Biochemist: The target is the ribosome-associated translation inhibitor RaiA, from a Gemmatimonadota bacterium.

Target sequence: MRVQITARHCNVPDELLTRTEQQIQKLIRYDPRVASAEVTYTEEKHTRKAEVVLHIDGAEPVVAHAEEREFRSALDKAIDRVTRMLKRERQQHRDHWAPPLPEDTSEAEPS

Starting binder: PPPPSPEEALRRFRRALRRGLSYFEVDLESEETARRVARLYRRFLRRRGRRFRFRISYRADGEQHYHVEPEPPQ

Modelled complex:
């Protein structure tokens, strides 16, 4: 499992690198299908952006970003967003559910 | 000062592990060298049944990059 971090036009302090690792490791505990993560930090004038890309085995990547005055806040918001997206994606896949039901065929389907 | 060779990087890693440090950091010259050294570190740890966080920094395409190897999930 890998975390790749890129700093674009900014310096990323050591404490932020450590927090990035910790937050991603927490996500892996929730969803072991997360194969790798990419985090990009970018600084513009007065805002700091964090973008998080999670690569998931057997699924589309999950991507979110946030812009805040501090990188830590931006990271925390972006992590929260990808976490919610992971939880929704897992519930729709029904990881422990046998799929006995027909697909969406007979409900309120317009024609 | 120039970045360490892969052999020197491994020697520093071994010393950090013997000293009982909780993590290790190294700056390397390129993405290719970073990938190679990360593989050497993982092999060294696997042979000894050890766990050790490490971080490799390098520059590529004018940007600063960090390869971070967290501990495996439980």
């Amino acid at each position: 499992m890998r975390v790749q971090i890129t700093a674009r036009h900014c310096n990323v302090p050591d404490e932020l690198l450590t927090r990035t690792e910790q937050q991603i490791q927490k996500l892996i505990r929730y969803d072991p299908r997360v194969a790798s993560a990419e985090v990009t930090y970018t600084e513009e004038k007065h805002t700091r952006k964090a973008e998080v890309v999670l690569h998931i085995d057997g699924a589309e990547p999950v991507v979110a970003h946030a812009e805040e005055r501090e990188f830590r806040s931006a990271l925390d918001k972006a992590i929260d967003r990808v976490t919610r997206m992971l939880k929704r994606e897992r519930q729709q896949h029904r990881d422990h559910w046998a799929p006995p039901l027909p697909e969406d065929t007979s409900e309120a389907e317009p024609s | 000062p120039p970045p360490p060779s892969p052999e020197e990087a491994l020697r520093r890693f071994r010393r950090a592990l013997r000293r009982g440090l909780s993590y290790f950091e190294v700056d390397l010259e390129s993405e290719e060298t970073a990938r190679r050294v990360a593989r050497l570190y993982r092999r060294f740890l696997r042979r000894r049944g050890r766990r050790f966080r490490f971080r490799i920094s390098y520059r590529a395409d004018g940007e600063q990059h960090y390869h971070v190897e967290p501990e495996p999930p439980q």

Structural biologist: The structures are all modeled, so every binding effect is a prediction rather than a measurement.

Biochemist: On the binder, strand residue Arg55 forms a salt bridge with target Asp14, lies against Leu17 and hydrogen-bonds to Thr18. Loop residue Glu71 hydrogen-bonds through its backbone to target Gln25. How does a variant with arginine 55 to valine and glutamate 71 to asparagine compare?

Structural biologist: It is predicted to bind more weakly, with no reliable placement on the target. Valine cannot replace arginine's charge pairing, though either mutation could be responsible.

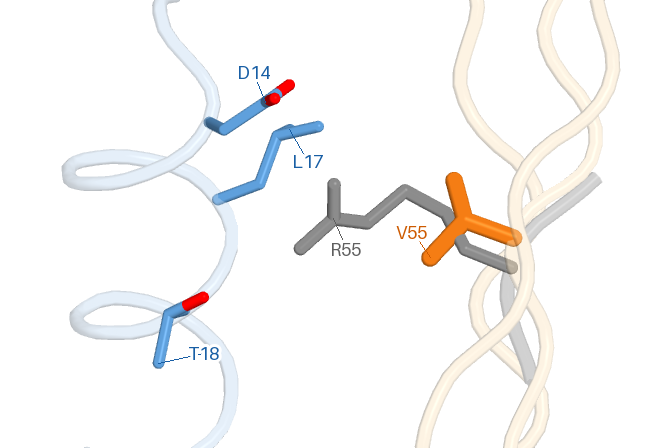
Arginine 55 to valine near target Asp14, Leu17 and Thr18, with the old side chain gray, the new one orange and target residues blue. Here and below, any dashes link polar atoms that lie close in one sampled model; the discussion ignores those that don't recur across predictions.

Biochemist: Binder Gln64, in the third strand, pairs backbones with target Ala7. After glutamine 64 to leucine, is binding more or less avid?

Structural biologist: Far less avid, the model suggests, and the pose becomes uncertain. Leucine could make the same backbone bond, so that contact doesn't explain the loss.

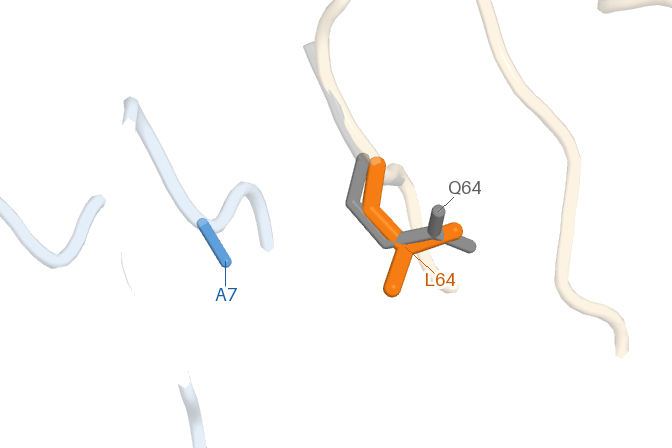
Glutamine 64 to leucine beside target Ala7.

Biochemist: Further along that strand, Val68 pairs backbones with target Val3 and rests against Val3 and Glu21. What's the likely effect of valine 68 to serine?

Structural biologist: A predicted gain, making this the current lead. Serine keeps the backbone pairing and adds a hydrogen bond to Glu21, although binder Tyr66 loses its backbone bond to target Gln4. A small hydroxyl probably suits the neighboring carboxylate better than a hydrocarbon does.

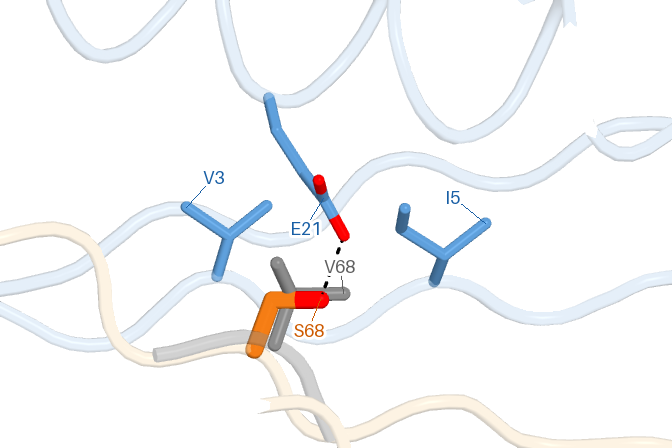
Valine 68 to serine among target Val3, Ile5 and Glu21.

Biochemist: Next door, Glu69 only grazes target Met1 and Arg2. If we swap in glutamate 69 to valine, does the binder hold on differently?

Structural biologist: Yes, its predicted hold weakens. Valine just brushes Met1, and removing a negative charge near Arg2 may cost some attraction.

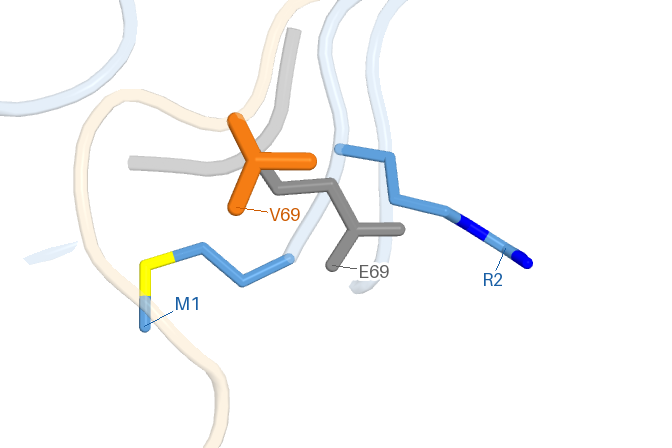
Glutamate 69 to valine near target Met1 and Arg2.

Biochemist: His67, in the same strand, leans on target Arg2. What's the verdict on histidine 67 to leucine?

Structural biologist: Favorable: computed binding improves, and this becomes the current lead. Leucine settles against target Gln4, which also gains a hydrogen bond from binder Arg35. A nonpolar side chain may fit this face of the paired strands better.

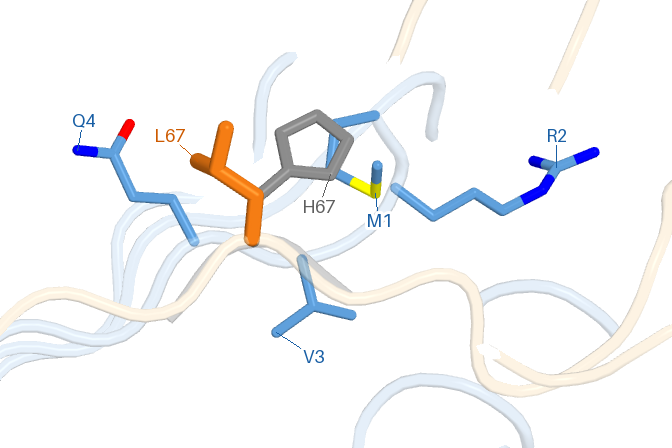
Histidine 67 to leucine alongside target Met1, Arg2, Val3 and Gln4.

Biochemist: Val26, in the binder's first strand, has no lasting target contact. Would valine 26 to alanine make a stronger or weaker binder?

Structural biologist: Weaker, by prediction. Alanine doesn't reach the target either, so perhaps the smaller side chain loosens the binder's own packing.

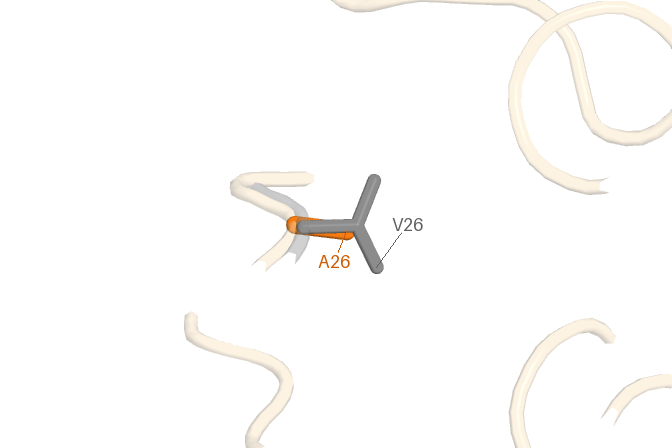
Valine 26 to alanine, with no target residue close enough to draw.

Biochemist: Binder loop residue Ser22 also stays clear of the target. How does serine 22 to proline compare with the current lead?

Structural biologist: Predicted binding is about the same. Proline adds no contact and the loop seems to tolerate it, but we keep serine.

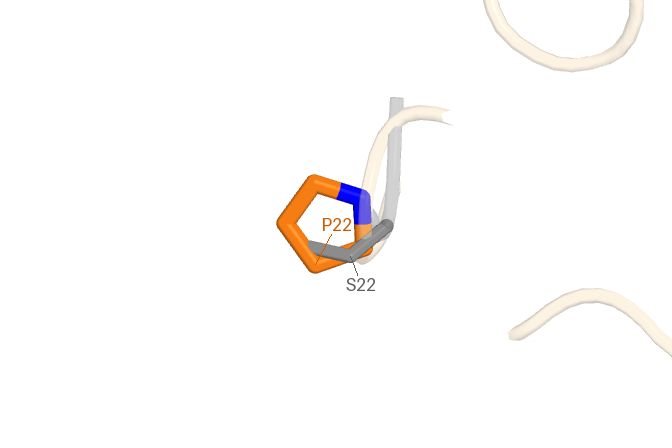
Serine 22 to proline, with no target residue nearby.

Biochemist: The binder's Pro1 makes no steady contact, and Glu71 now just skims target Gln25. After proline 1 to glycine with glutamate 71 to proline, is binding more or less avid?

Structural biologist: Less avid, according to the model. Gly1 remains unengaged, while Pro71 makes a backbone hydrogen bond to Gln25 and binder Pro73 meets target Arg29. Those added contacts don't account for a decline.

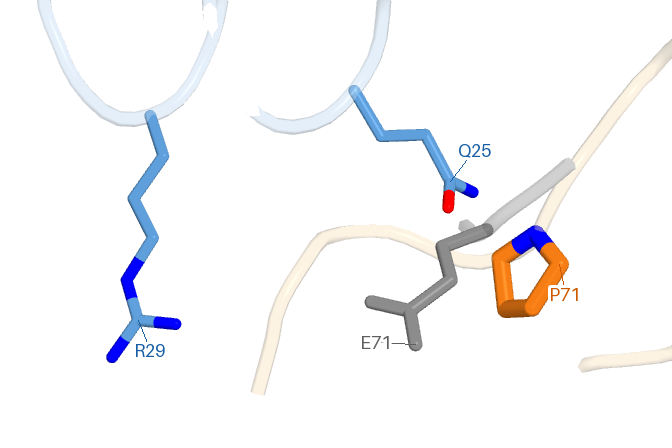
Glutamate 71 to proline near target Gln25 and Arg29.

Biochemist: Thr33, in the binder's second helix, has no persistent target contact. What's the likely effect of threonine 33 to serine, again with glutamate 71 to proline?

Structural biologist: A predicted loss. Ser33 stays off the target, and Pro71 hardly reaches Gln25. Proline 71 is common to both weaker variants, which makes it suspect, but it is never tested alone.

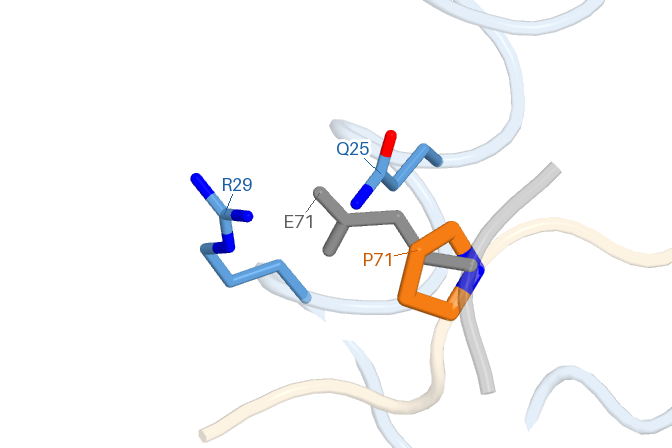
Glutamate 71 to proline, with target Gln25 and Arg29.

Biochemist: Arg50 sits in a binder loop without a regular target partner. Does arginine 50 to leucine change the hold?

Structural biologist: Yes, the predicted hold is much poorer, with no dependable pose. The contacts offer no explanation; the binder's fold or overall charge might be involved.

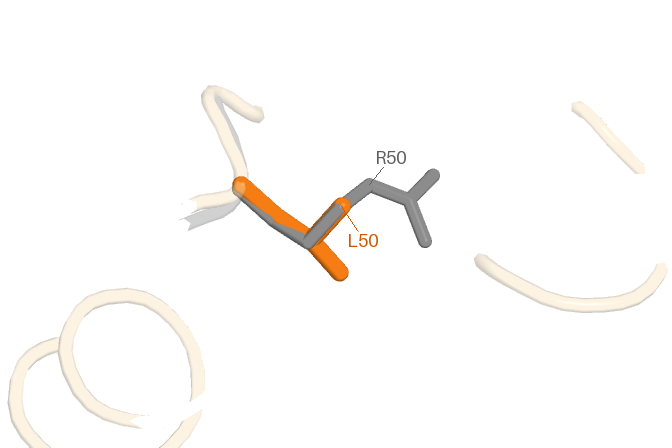
Arginine 50 to leucine, overlaid on the earlier pose, with no target residue nearby.

Biochemist: Binder Glu63 lies against target Thr6 and forms a salt bridge with Arg8, while Gln64 pairs with Ala7. What's the verdict on glutamate 63 to arginine plus glutamine 64 to arginine?

Structural biologist: Very unfavorable for predicted binding, and the placement is unresolved. Arg63 would put like charge beside Arg8, but position 64 has already proved sensitive in the models, so either could contribute.

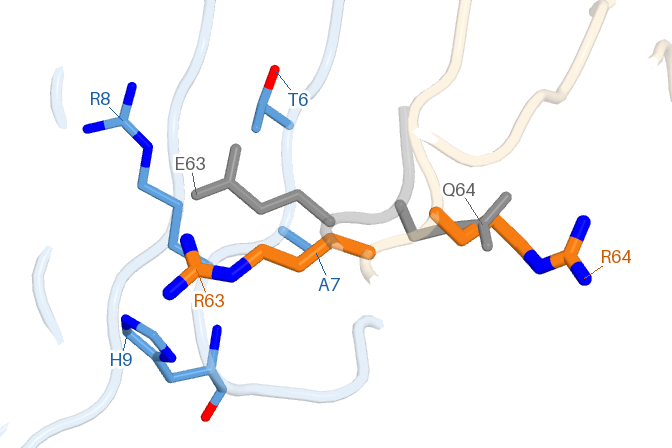
Glutamate 63 and glutamine 64 to arginine, overlaid on the earlier pose near target Thr6, Ala7, Arg8 and His9.

Biochemist: Binder loop residue Tyr23 has no stable contact with the target. Would tyrosine 23 to glutamate be stronger or weaker?

Structural biologist: Weaker in the model. Glutamate makes no contact either, yet binder Leu67 comes off target Gln4, suggesting an indirect shift.

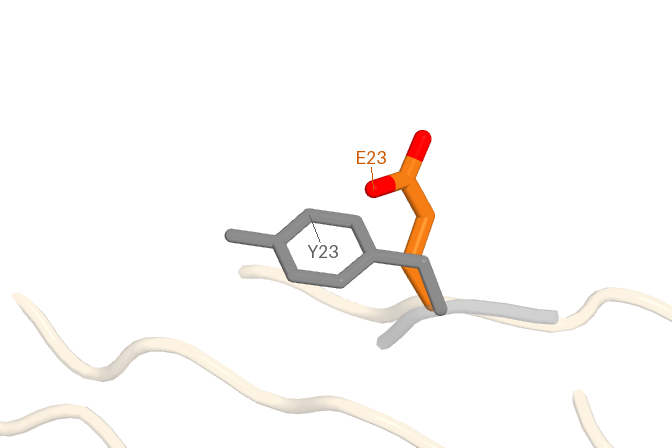
Tyrosine 23 to glutamate, with no target residue in range.

Biochemist: Pro70, just past the binder's third strand, rests on target Val3. How does proline 70 to tyrosine compare with the current lead?

Structural biologist: It is expected to bind less tightly. Tyrosine lies against target Met1 and pairs backbones with it, while binder Leu67 and Glu69 meet Arg2. Lost packing of position 70 on Val3 and Leu67 on Gln4 may outweigh that.

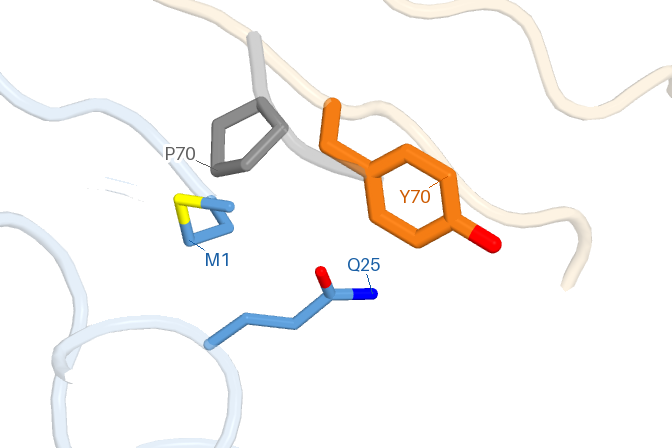
Proline 70 to tyrosine near target Met1 and Gln25, with the old binder overlaid on the new pose.

Biochemist: Ala38, in the binder's second helix, makes no consistent target contact. After alanine 38 to arginine, is binding more or less avid?

Structural biologist: Less avid, the prediction says. The new arginine presses against target Arg2, and their positive charges probably repel.

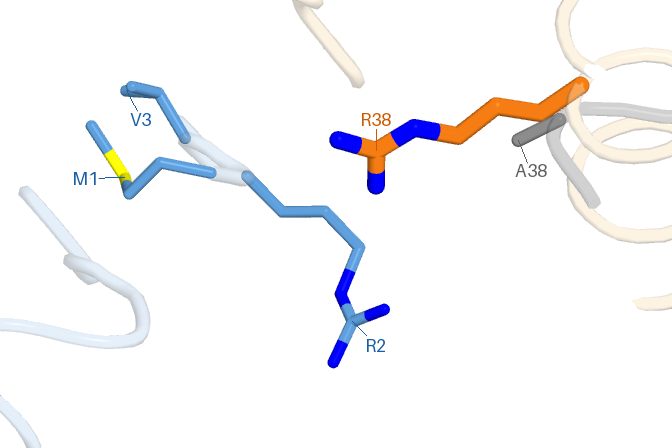
Alanine 38 to arginine near target Met1, Arg2 and Val3.

Biochemist: Binder Arg55 now forms salt bridges with target Asp14 and Glu21. Tyr66 pairs backbones with target Ile5 and packs against it, and both binder residues touch Leu17. What's the likely effect of arginine 55 to serine with tyrosine 66 to serine?

Structural biologist: A large predicted loss, leaving no trustworthy pose. Serines would give up both the charge pairing and the hydrophobic cover, though their shares can't be separated.

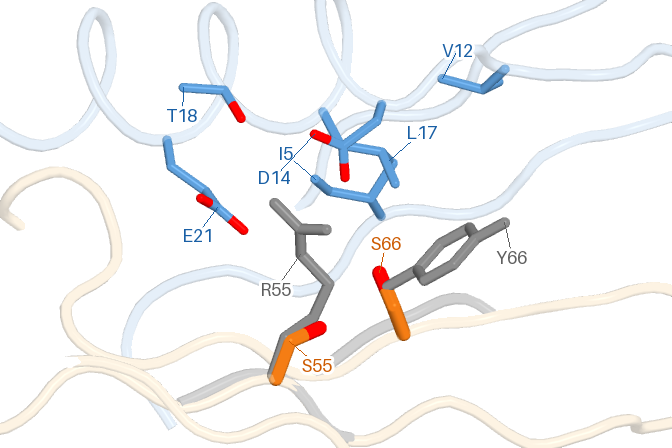
Arginine 55 and tyrosine 66 to serine, overlaid on the earlier pose near target Ile5, Val12, Asp14, Leu17, Thr18 and Glu21.

Biochemist: Neither Pro1 nor Arg42, in the binder's second helix, steadily touches the target. With proline 1 to glycine and arginine 42 to glutamine, does it hold on differently?

Structural biologist: Yes, it is predicted to hold better and becomes the current lead. Gln42, Ala38 and Glu69 gather against target Met1, and Glu69 hydrogen-bonds to the backbone of target Arg2. Gly1 stays unengaged. Less positive charge near the target's amino terminus may help, but neither mutation is isolated.

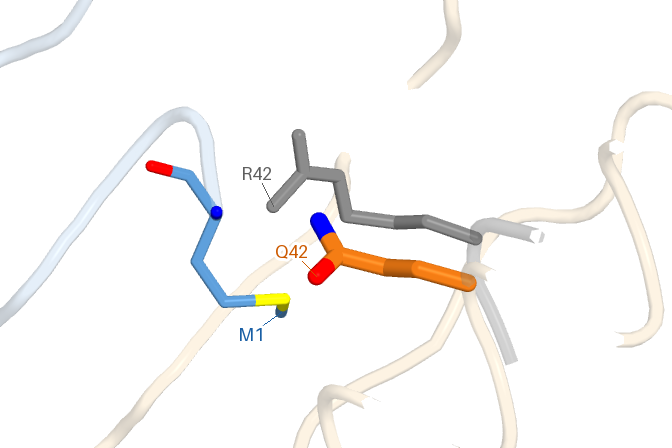
Arginine 42 to glutamine beside target Met1.

Biochemist: Binder Tyr66 still covers target Ile5 and Leu17, while Ser68 pairs backbones with Arg2 and Val3 and hydrogen-bonds to Glu21. What's the verdict on tyrosine 66 to phenylalanine plus serine 68 to asparagine?

Structural biologist: Strongly unfavorable: predicted binding drops and the model finds no convincing arrangement. The missing tyrosine hydroxyl could matter, or asparagine may crowd the space beside Glu21.

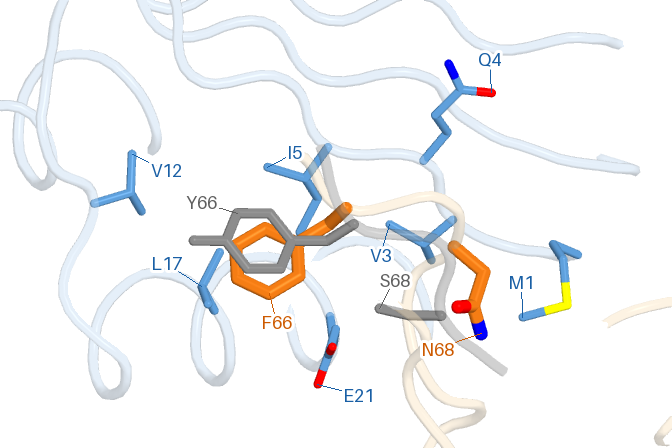
Tyrosine 66 to phenylalanine and serine 68 to asparagine, overlaid on the earlier pose near target Met1, Val3, Gln4, Ile5, Val12, Leu17 and Glu21.

Biochemist: Which design comes out best overall?

Structural biologist: The one combining valine 68 to serine, histidine 67 to leucine, proline 1 to glycine and arginine 42 to glutamine. Its modeled interface is confident, and it is predicted to bind far better than the starting design.

Final binder: GPPPSPEEALRRFRRALRRGLSYFEVDLESEETARRVARLYQRFLRRRGRRFRFRISYRADGEQHYLSEPEPPQ

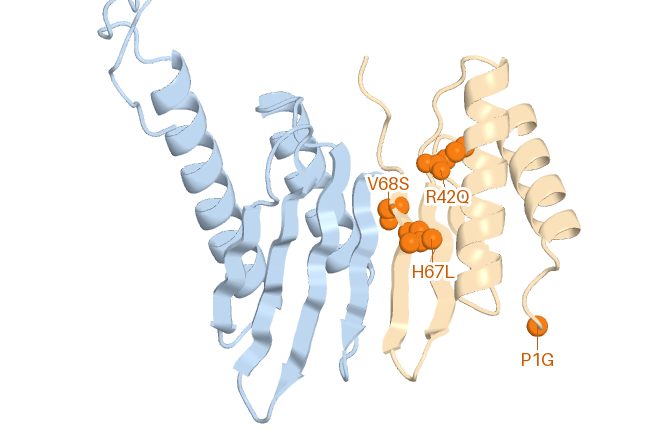
The final complex, with the target pale blue, the binder pale orange and side chains that differ from the start as orange spheres.

Biochemist: So what does this target want from a binder?

Structural biologist: The predictions favor a strand, binder residues 63 to 69, paired with the target's first strand. Along it they favor an acid at 63 for target Arg8, glutamine at 64, tyrosine at 66 over Ile5 and Leu17, leucine at 67 against Met1 and Gln4, a small hydroxyl at 68 for Glu21, and glutamate at 69 near Arg2, followed by proline against Val3.

Binder Arg53 and Arg55 complement the target helix's acidic Asp14 and Glu21, while small or neutral residues at 38 and 42 accommodate Met1. The models argue against positive charge near target Arg2 or Arg8, shrinking binder residues 55 and 66 together, and probably proline at 71. They also favor keeping binder Tyr23, Val26 and Arg50, even though these make no steady contact with the target.